# A minibinder on the surface of FabZ

The surface this binder covers is a largely nonpolar patch of helix and strand, bordered by loops rich in phenylalanine and proline, with a few charged side chains among them. It belongs to FabZ from Maricaulales, the 3-hydroxyacyl-[acyl-carrier-protein] dehydratase of bacterial fatty acid synthesis.

Target sequence: MSDRIENAEIQTLLPHRYPFLLIDAAEDYIAGQSIVGIKGVTANEPFFPGHFPGNPVMPGVLMIEAMAQAGAVLMYKTLGASPDSATVFFMGADKVRFRAPVRPGMMLRMPVTVTAARHGVFKFKGEVWADGKRAVQAEFSAKAIENI

Starting binder, 72 residues: GFNITKEEERALKKLAKFIVKWEKKNGKDWQLAFAEGNEEIRDEVMGVFSKIANLITGYYALMHYIKEELAK

Folding the sequences together gives this model.
């Protein structure tokens, strides 16, 4: 049994596809508690078009989305659900802090921890670590609603 | 068009105007300032994006509206 949720399995747990899928894999899943999302940041990313020639920086709001996708994997696995049976909605973020730029060539690790869960609403604390430096901290929430 | 609500569009256009004005005043790249933790940029951007249903669509719409604002 692998500690790692590979990208093929991620695609069974999330409805997102290129260019909206922002996590490559996940690891250290603990049901109802925590997960670590994983993303390589590459020069090929569609969000690096030439607004900043010679200074590519991953957009901060997309780092929040990446953490939220890691949270959604945690929610789907914890609930025993899939995108066919439930839809996860982002409800918002607060206490957002950006500490360092993220650039092509960096590897992101995104620990996401459940701080509360009730009535299909999950509240999280999340971080983005880029090459061992904390780049982002945030609190955010999402809601799972059963499809029928 | 972008697949966003009219309220989201209005908020993102207002944010785009703020960003263009902010960069002109400060002589600084807004995305780098955002990534370095500039509080004014963080508060304005997250005040809008905390309420955007699809953050990726919202990001690309914002970049489009910034480009439009700069062309004026």
């Amino acid at each position: 049994m692998s500690d790692r949720i590979e990208n093929a399995e991620i695609q069974t747990l999330l409805p997102h596809r290129y260019p909206f899928l922002l996590i490559d894999a996940a690891e250290d899943y603990i049901a109802g508690q925590s997960i670590v999302g994983i993303k390589g940041v590459t020069a090929n990313e569609p969000f690096f078009p030439g607004h900043f020639p010679g200074n590519p920086v991953m957009p901060g709001v997309l780092m929040i989305e990446a953490m939220a996708q890691a949270g959604a994997v945690l929610m789907y696995k914890t609930l025993g659900a899939s995108p066919d049976s439930a839809t996860v909605f982002f409800m918002g973020a607060d206490k957002v802090r950006f500490r360092a730029p993220v650039r092509p060539g960096m590897m992101l690790r995104m620990p996401v921890t459940v701080t509360a869960a009730r009535h299909g609403v999950f509240k999280f604390k999340g971080e983005v670590w880029a090459d061992g430096k904390r780049a982002v901290q945030a609190e955010f929430s999402a809601k799972a609603i059963e499809n029928i | 068009g972008f697949n966003i609500t009219k309220e989201e569009e209005r908020a993102l256009k207002k944010l785009a105007k703020f960003i263009v004005k902010w960069e002109k005043k400060n002589g600084k790249d807004w995305q780098l300032a955002f990534a370095e933790g500039n509080e004014e940029i963080r508060d304005e951007v997250m005040g809008v994006f905390s309420k955007i249903a699809n953050l990726i669509t919202g990001y690309y719409a914002l970049m489009h509206y910034i480009k439009e604002e700069l062309a004026k």

Every structure here is a model, and every effect on binding is a computed estimate that no experiment has checked. Each mutant carries one mutation in the binder and is compared with the template, the best design up to that point. A mutation is carried forward only when its mutant becomes the template.

## The target's helix and neighboring loops

What does L to F at position 55 do?

Prediction: Predicted affinity falls sharply. In the binder's fourth helix, L55 rests against target I64, E65 and F90. The mutant has no reliable bound structure, which suggests that a rigid ring is too bulky for the space leucine fills.

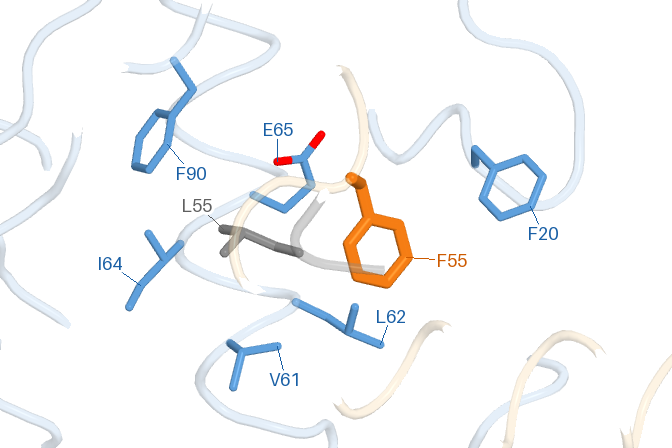
L to F at position 55, with the old side chain gray, the new one orange, and target residues including I64, E65 and F90 blue. In every panel, a dashed line is a polar contact in that particular model; the description keeps to bonds found in a majority of the models.

Does Q to N at position 31 matter?

Prediction: The mutation is predicted to be tolerated, with no real change. Q31, in the binder's second helix, lies against target F52, while the shorter asparagine only grazes target P59. That F52 contact appears dispensable.

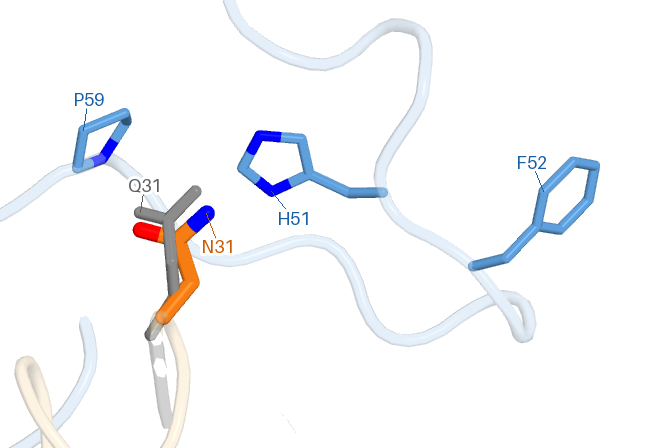
Q to N at position 31, with target H51, F52 and P59.

How does A to G at position 35 fare?

Prediction: This is a poorer predicted binder. A35, also in the second helix, makes a backbone-to-backbone hydrogen bond with target A100 and sits against P101. The mutant cannot be placed with confidence, perhaps because flexible glycine loosens the backbone that makes this bond.

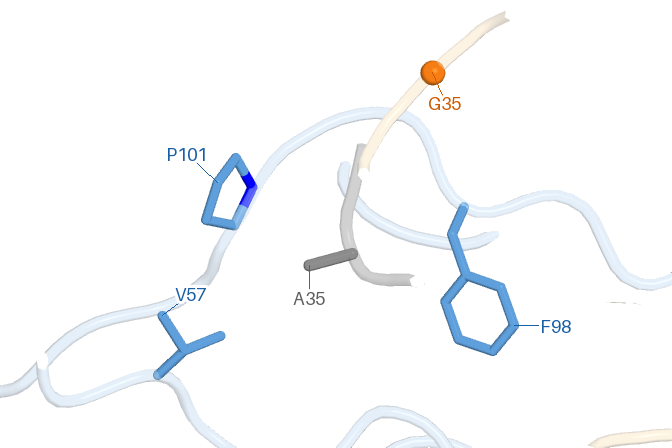
G in place of A at position 35, overlaid on the template's pose, with target V57, F98 and P101.

## The binder's loops and second helix

What about G to M at position 1?

Prediction: The predicted effect is strongly negative. The binder's first residue has no lasting contact with the target, and the mutant's placement is uncertain. The contacts do not explain this result.

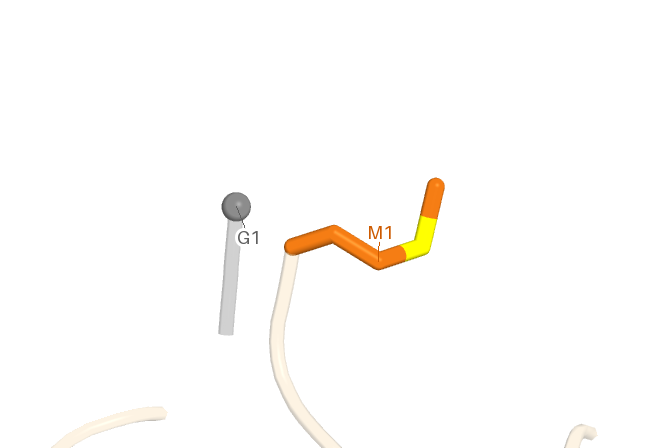
G to M at position 1, with no target residue near enough to show.

What happens with A to L at position 35?

Prediction: Predicted affinity falls. No dependable pose replaces the one in which alanine meets target A100 and P101. Since glycine also loses ground, the site probably suits a residue that is both small and helix-favoring.

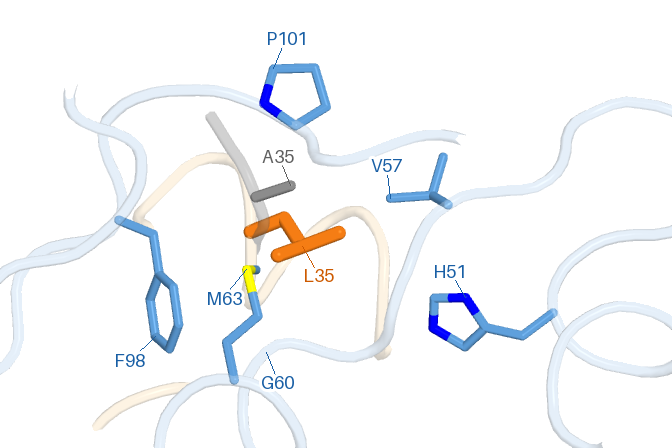
A to L at position 35, with target residues including V57, F98 and P101.

How does A to P at position 53 affect binding?

Prediction: Predicted affinity rises sharply, and this mutant becomes the template. Alanine in this binder loop has no steady partner, and proline only brushes target F90. Elsewhere, binder Q31 gains contact with target P59 and binder L32 with target P101, while binder I56 loses target L22. Proline restricts the backbone, so it may help by setting the angle between the third and fourth helices.

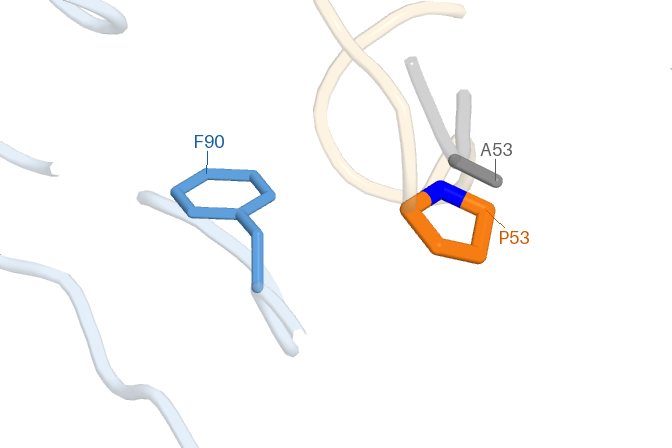
A to P at position 53, beside target F90.

## Around target H51 and F52

What follows from W to T at position 30?

Prediction: The mutation is predicted to be damaging. W30, in the binder's second helix, lightly touches target H51 and F52, whereas threonine holds neither. Its lower helix propensity, or lost packing within the binder, may also contribute.

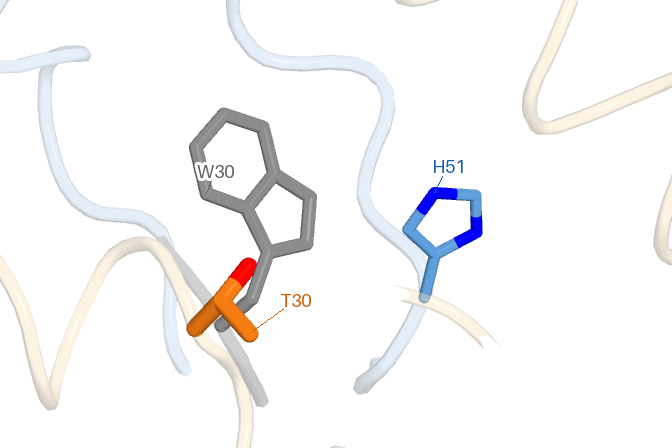
W to T at position 30, near target H51.

Does L to N at position 70 make a difference?

Prediction: Predicted affinity holds about level. The fourth helix gives up a glancing contact with target H51, and binder I56 regains target L22. A nonpolar side chain seems optional at position 70, though the template keeps its leucine.

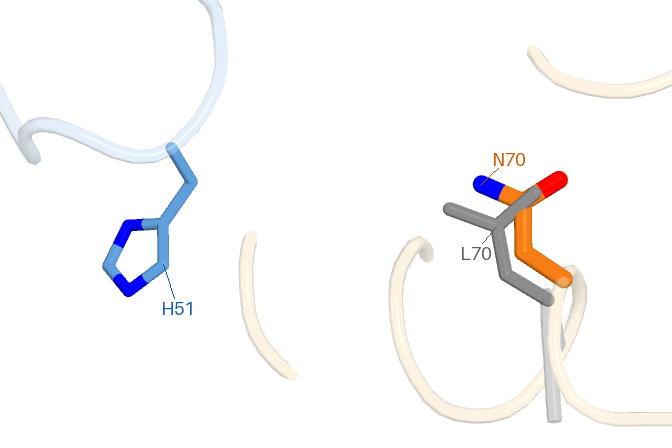
L to N at position 70, near target H51.

What is the effect of K to L at position 28?

Prediction: The mutant is a much poorer predicted binder. K28 sits in a binder loop and just reaches target F52; with leucine, the complex has no well-defined arrangement. So light a contact hardly accounts for so large a loss.

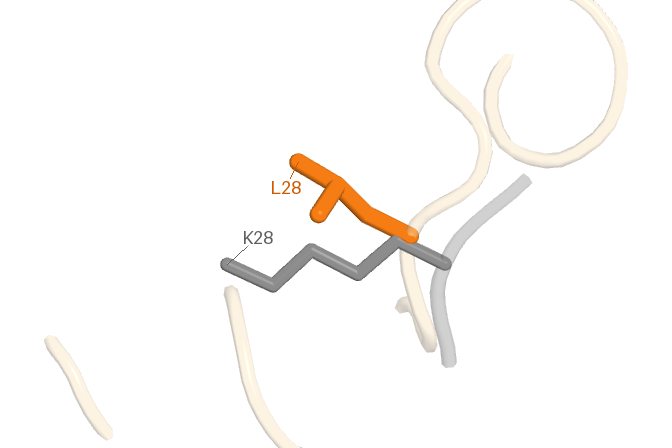
K to L at position 28, with no target residue in drawing range.

## Beside target F98

How does G to I at position 37 turn out?

Prediction: Predicted affinity drops steeply. G37, in the loop after the binder's second helix, skims target F98, and the mutant finds no convincing pose. The turn may need backbone angles that are easy for glycine and difficult for branched isoleucine.

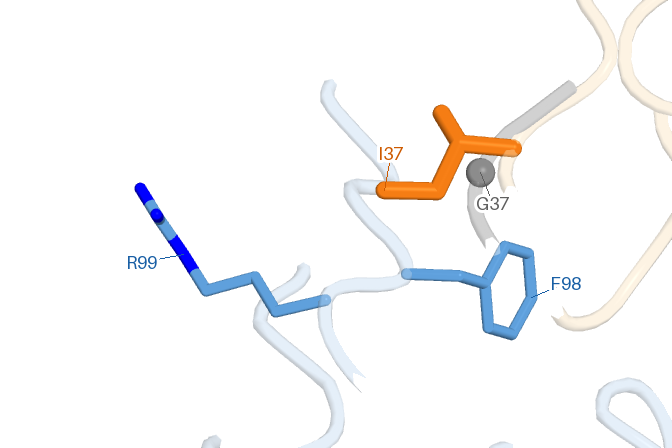
G to I at position 37, with target F98 and R99.

And F to Y at position 34?

Prediction: This is predicted to be severely damaging. F34, in the binder's second helix, nestles against target G60, V61 and F98. Tyrosine leaves the binding mode unresolved, plausibly because its added hydroxyl finds neither room nor a partner in this nonpolar spot.

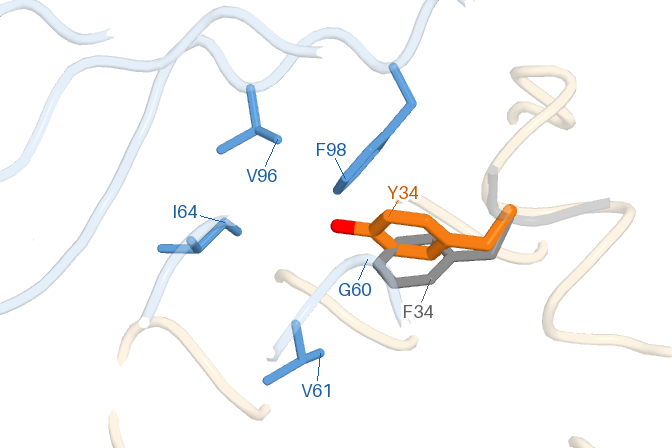
F to Y at position 34, overlaid on the template's pose, with target residues including G60, V61 and F98.

## The target's bordering loops

What does K to I at position 28 bring?

Prediction: Predicted affinity falls a long way. As with leucine, the light touch on target F52 gives way to an uncertain pose. Both results hint that this binder loop prefers a flexible, polar side chain.

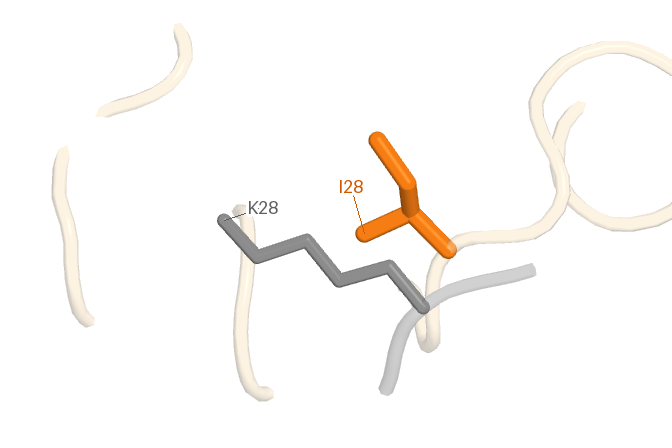
K to I at position 28, with no target residue close enough to appear.

How about D to L at position 29?

Prediction: The predicted effect is large and negative. In the template, loop residue D29 lies against target F52 and hydrogen-bonds to target N55. Leucine's side chain cannot make such a bond, which may be why the mutant lacks a trustworthy pose.

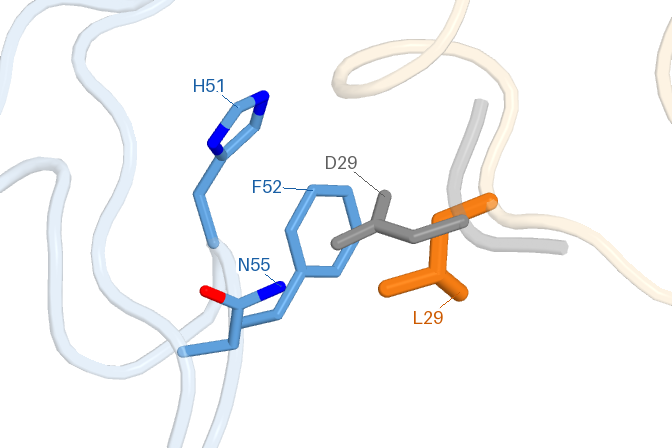
D to L at position 29, with target H51, F52 and N55.

Where does Y to H at position 60 lead?

Prediction: It gives a far poorer predicted binder. Y60, in the binder's fourth helix, brushes target F20, P46 and F47, while the mutant cannot be reliably positioned. A smaller, more polar ring may suit this nonpolar patch less well, although the original contacts are faint.

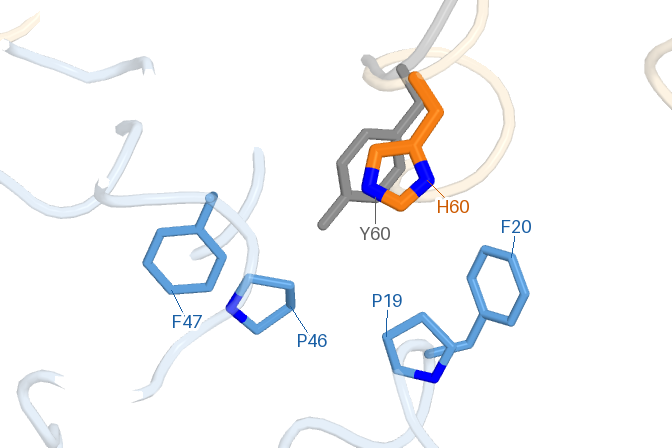
Y to H at position 60, with target P19, F20, P46 and F47.

What comes of E to L at position 36?

Prediction: Predicted affinity falls heavily. Both side chains rest on target P101 from the end of the binder's second helix, so the contacts offer no explanation.

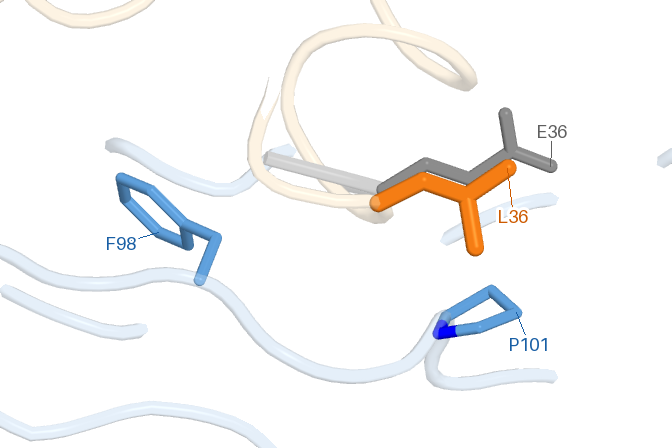
E to L at position 36, with target F98 and P101.

## Along the target's helix and strand

What does F to L at position 34 do?

Prediction: The mutation is predicted to be advantageous, and it joins P53 in the template. Phenylalanine meets target G60, V61 and F98, whereas leucine keeps only F98. Together with the tyrosine result, this suggests a tight nonpolar site where a comfortable fit matters more than reaching extra neighbors.

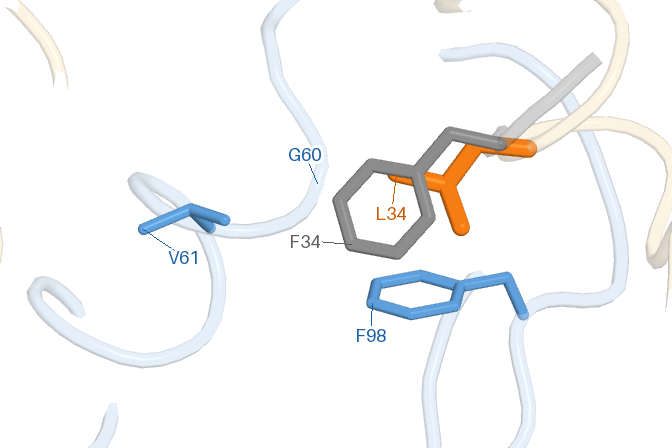
F to L at position 34, with target G60, V61 and F98.

Does S to G at position 50 change anything?

Prediction: The predicted effect is neutral, so serine stays. S50, in the binder's third helix, grazes target M91, G92 and A93, while glycine forms a backbone hydrogen bond with A93. Glycine's cost to helix stability may cancel the benefit of that bond.

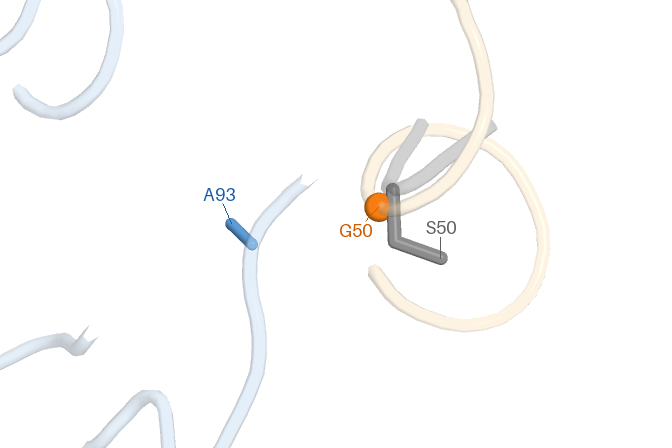
S to G at position 50, beside target A93.

How does I to T at position 56 compare?

Prediction: Predicted affinity is essentially unchanged, and the template stands. From the fourth helix, isoleucine contacts target F20 and E65, while threonine contacts F20 and L62. Binder Y60 also settles against target F47, so rearranged packing may compensate for the smaller side chain.

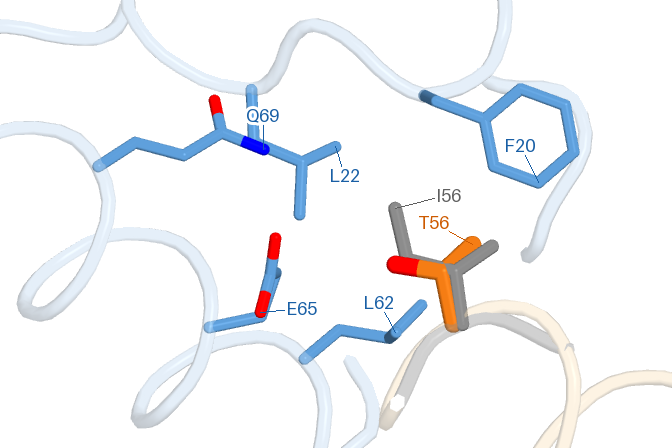
I to T at position 56, with target residues including F20, L62 and E65.

## The whole interface

The best design carries A to P at position 53 and F to L at position 34. It is a far better predicted binder than the start, and its interface is modeled with confidence.

Final binder: GFNITKEEERALKKLAKFIVKWEKKNGKDWQLALAEGNEEIRDEVMGVFSKIPNLITGYYALMHYIKEELAK

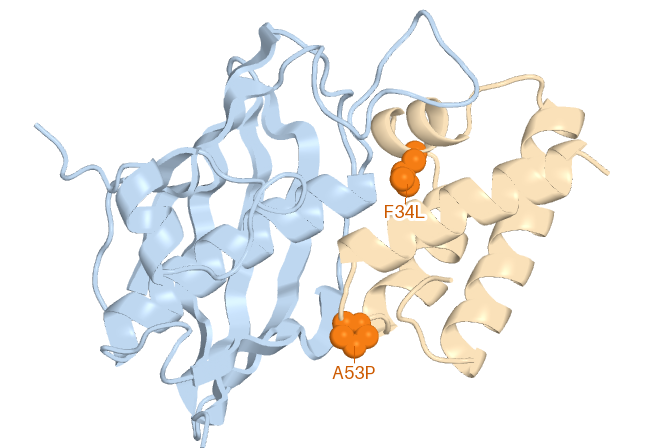
The final complex, with the target pale blue, the binder pale orange, and the side chains that differ from the start as orange spheres.

The predictions favor a nonpolar center. Binder M46, F49, L55, I56 and Y59 cover the target helix around V61, L62, I64 and E65, although only positions 55 and 56 of this group are varied here. Position 55 prefers leucine to phenylalanine, while 56 accepts isoleucine or threonine. Against the target loop from F98 to P101, the favored residues are leucine at binder position 34, alanine at 35 with its backbone hydrogen bond, glutamate at 36 and glycine at 37.

Around that center, the models favor proline at binder position 53, polar K28 and D29, and the large aromatics W30 and Y60. Positions 31, 50 and 70 show some latitude. The changes to avoid are extra bulk at 34, 35 or 55, glycine at 35, methionine at 1, and branched nonpolar side chains at 28, 29, 36 or 37.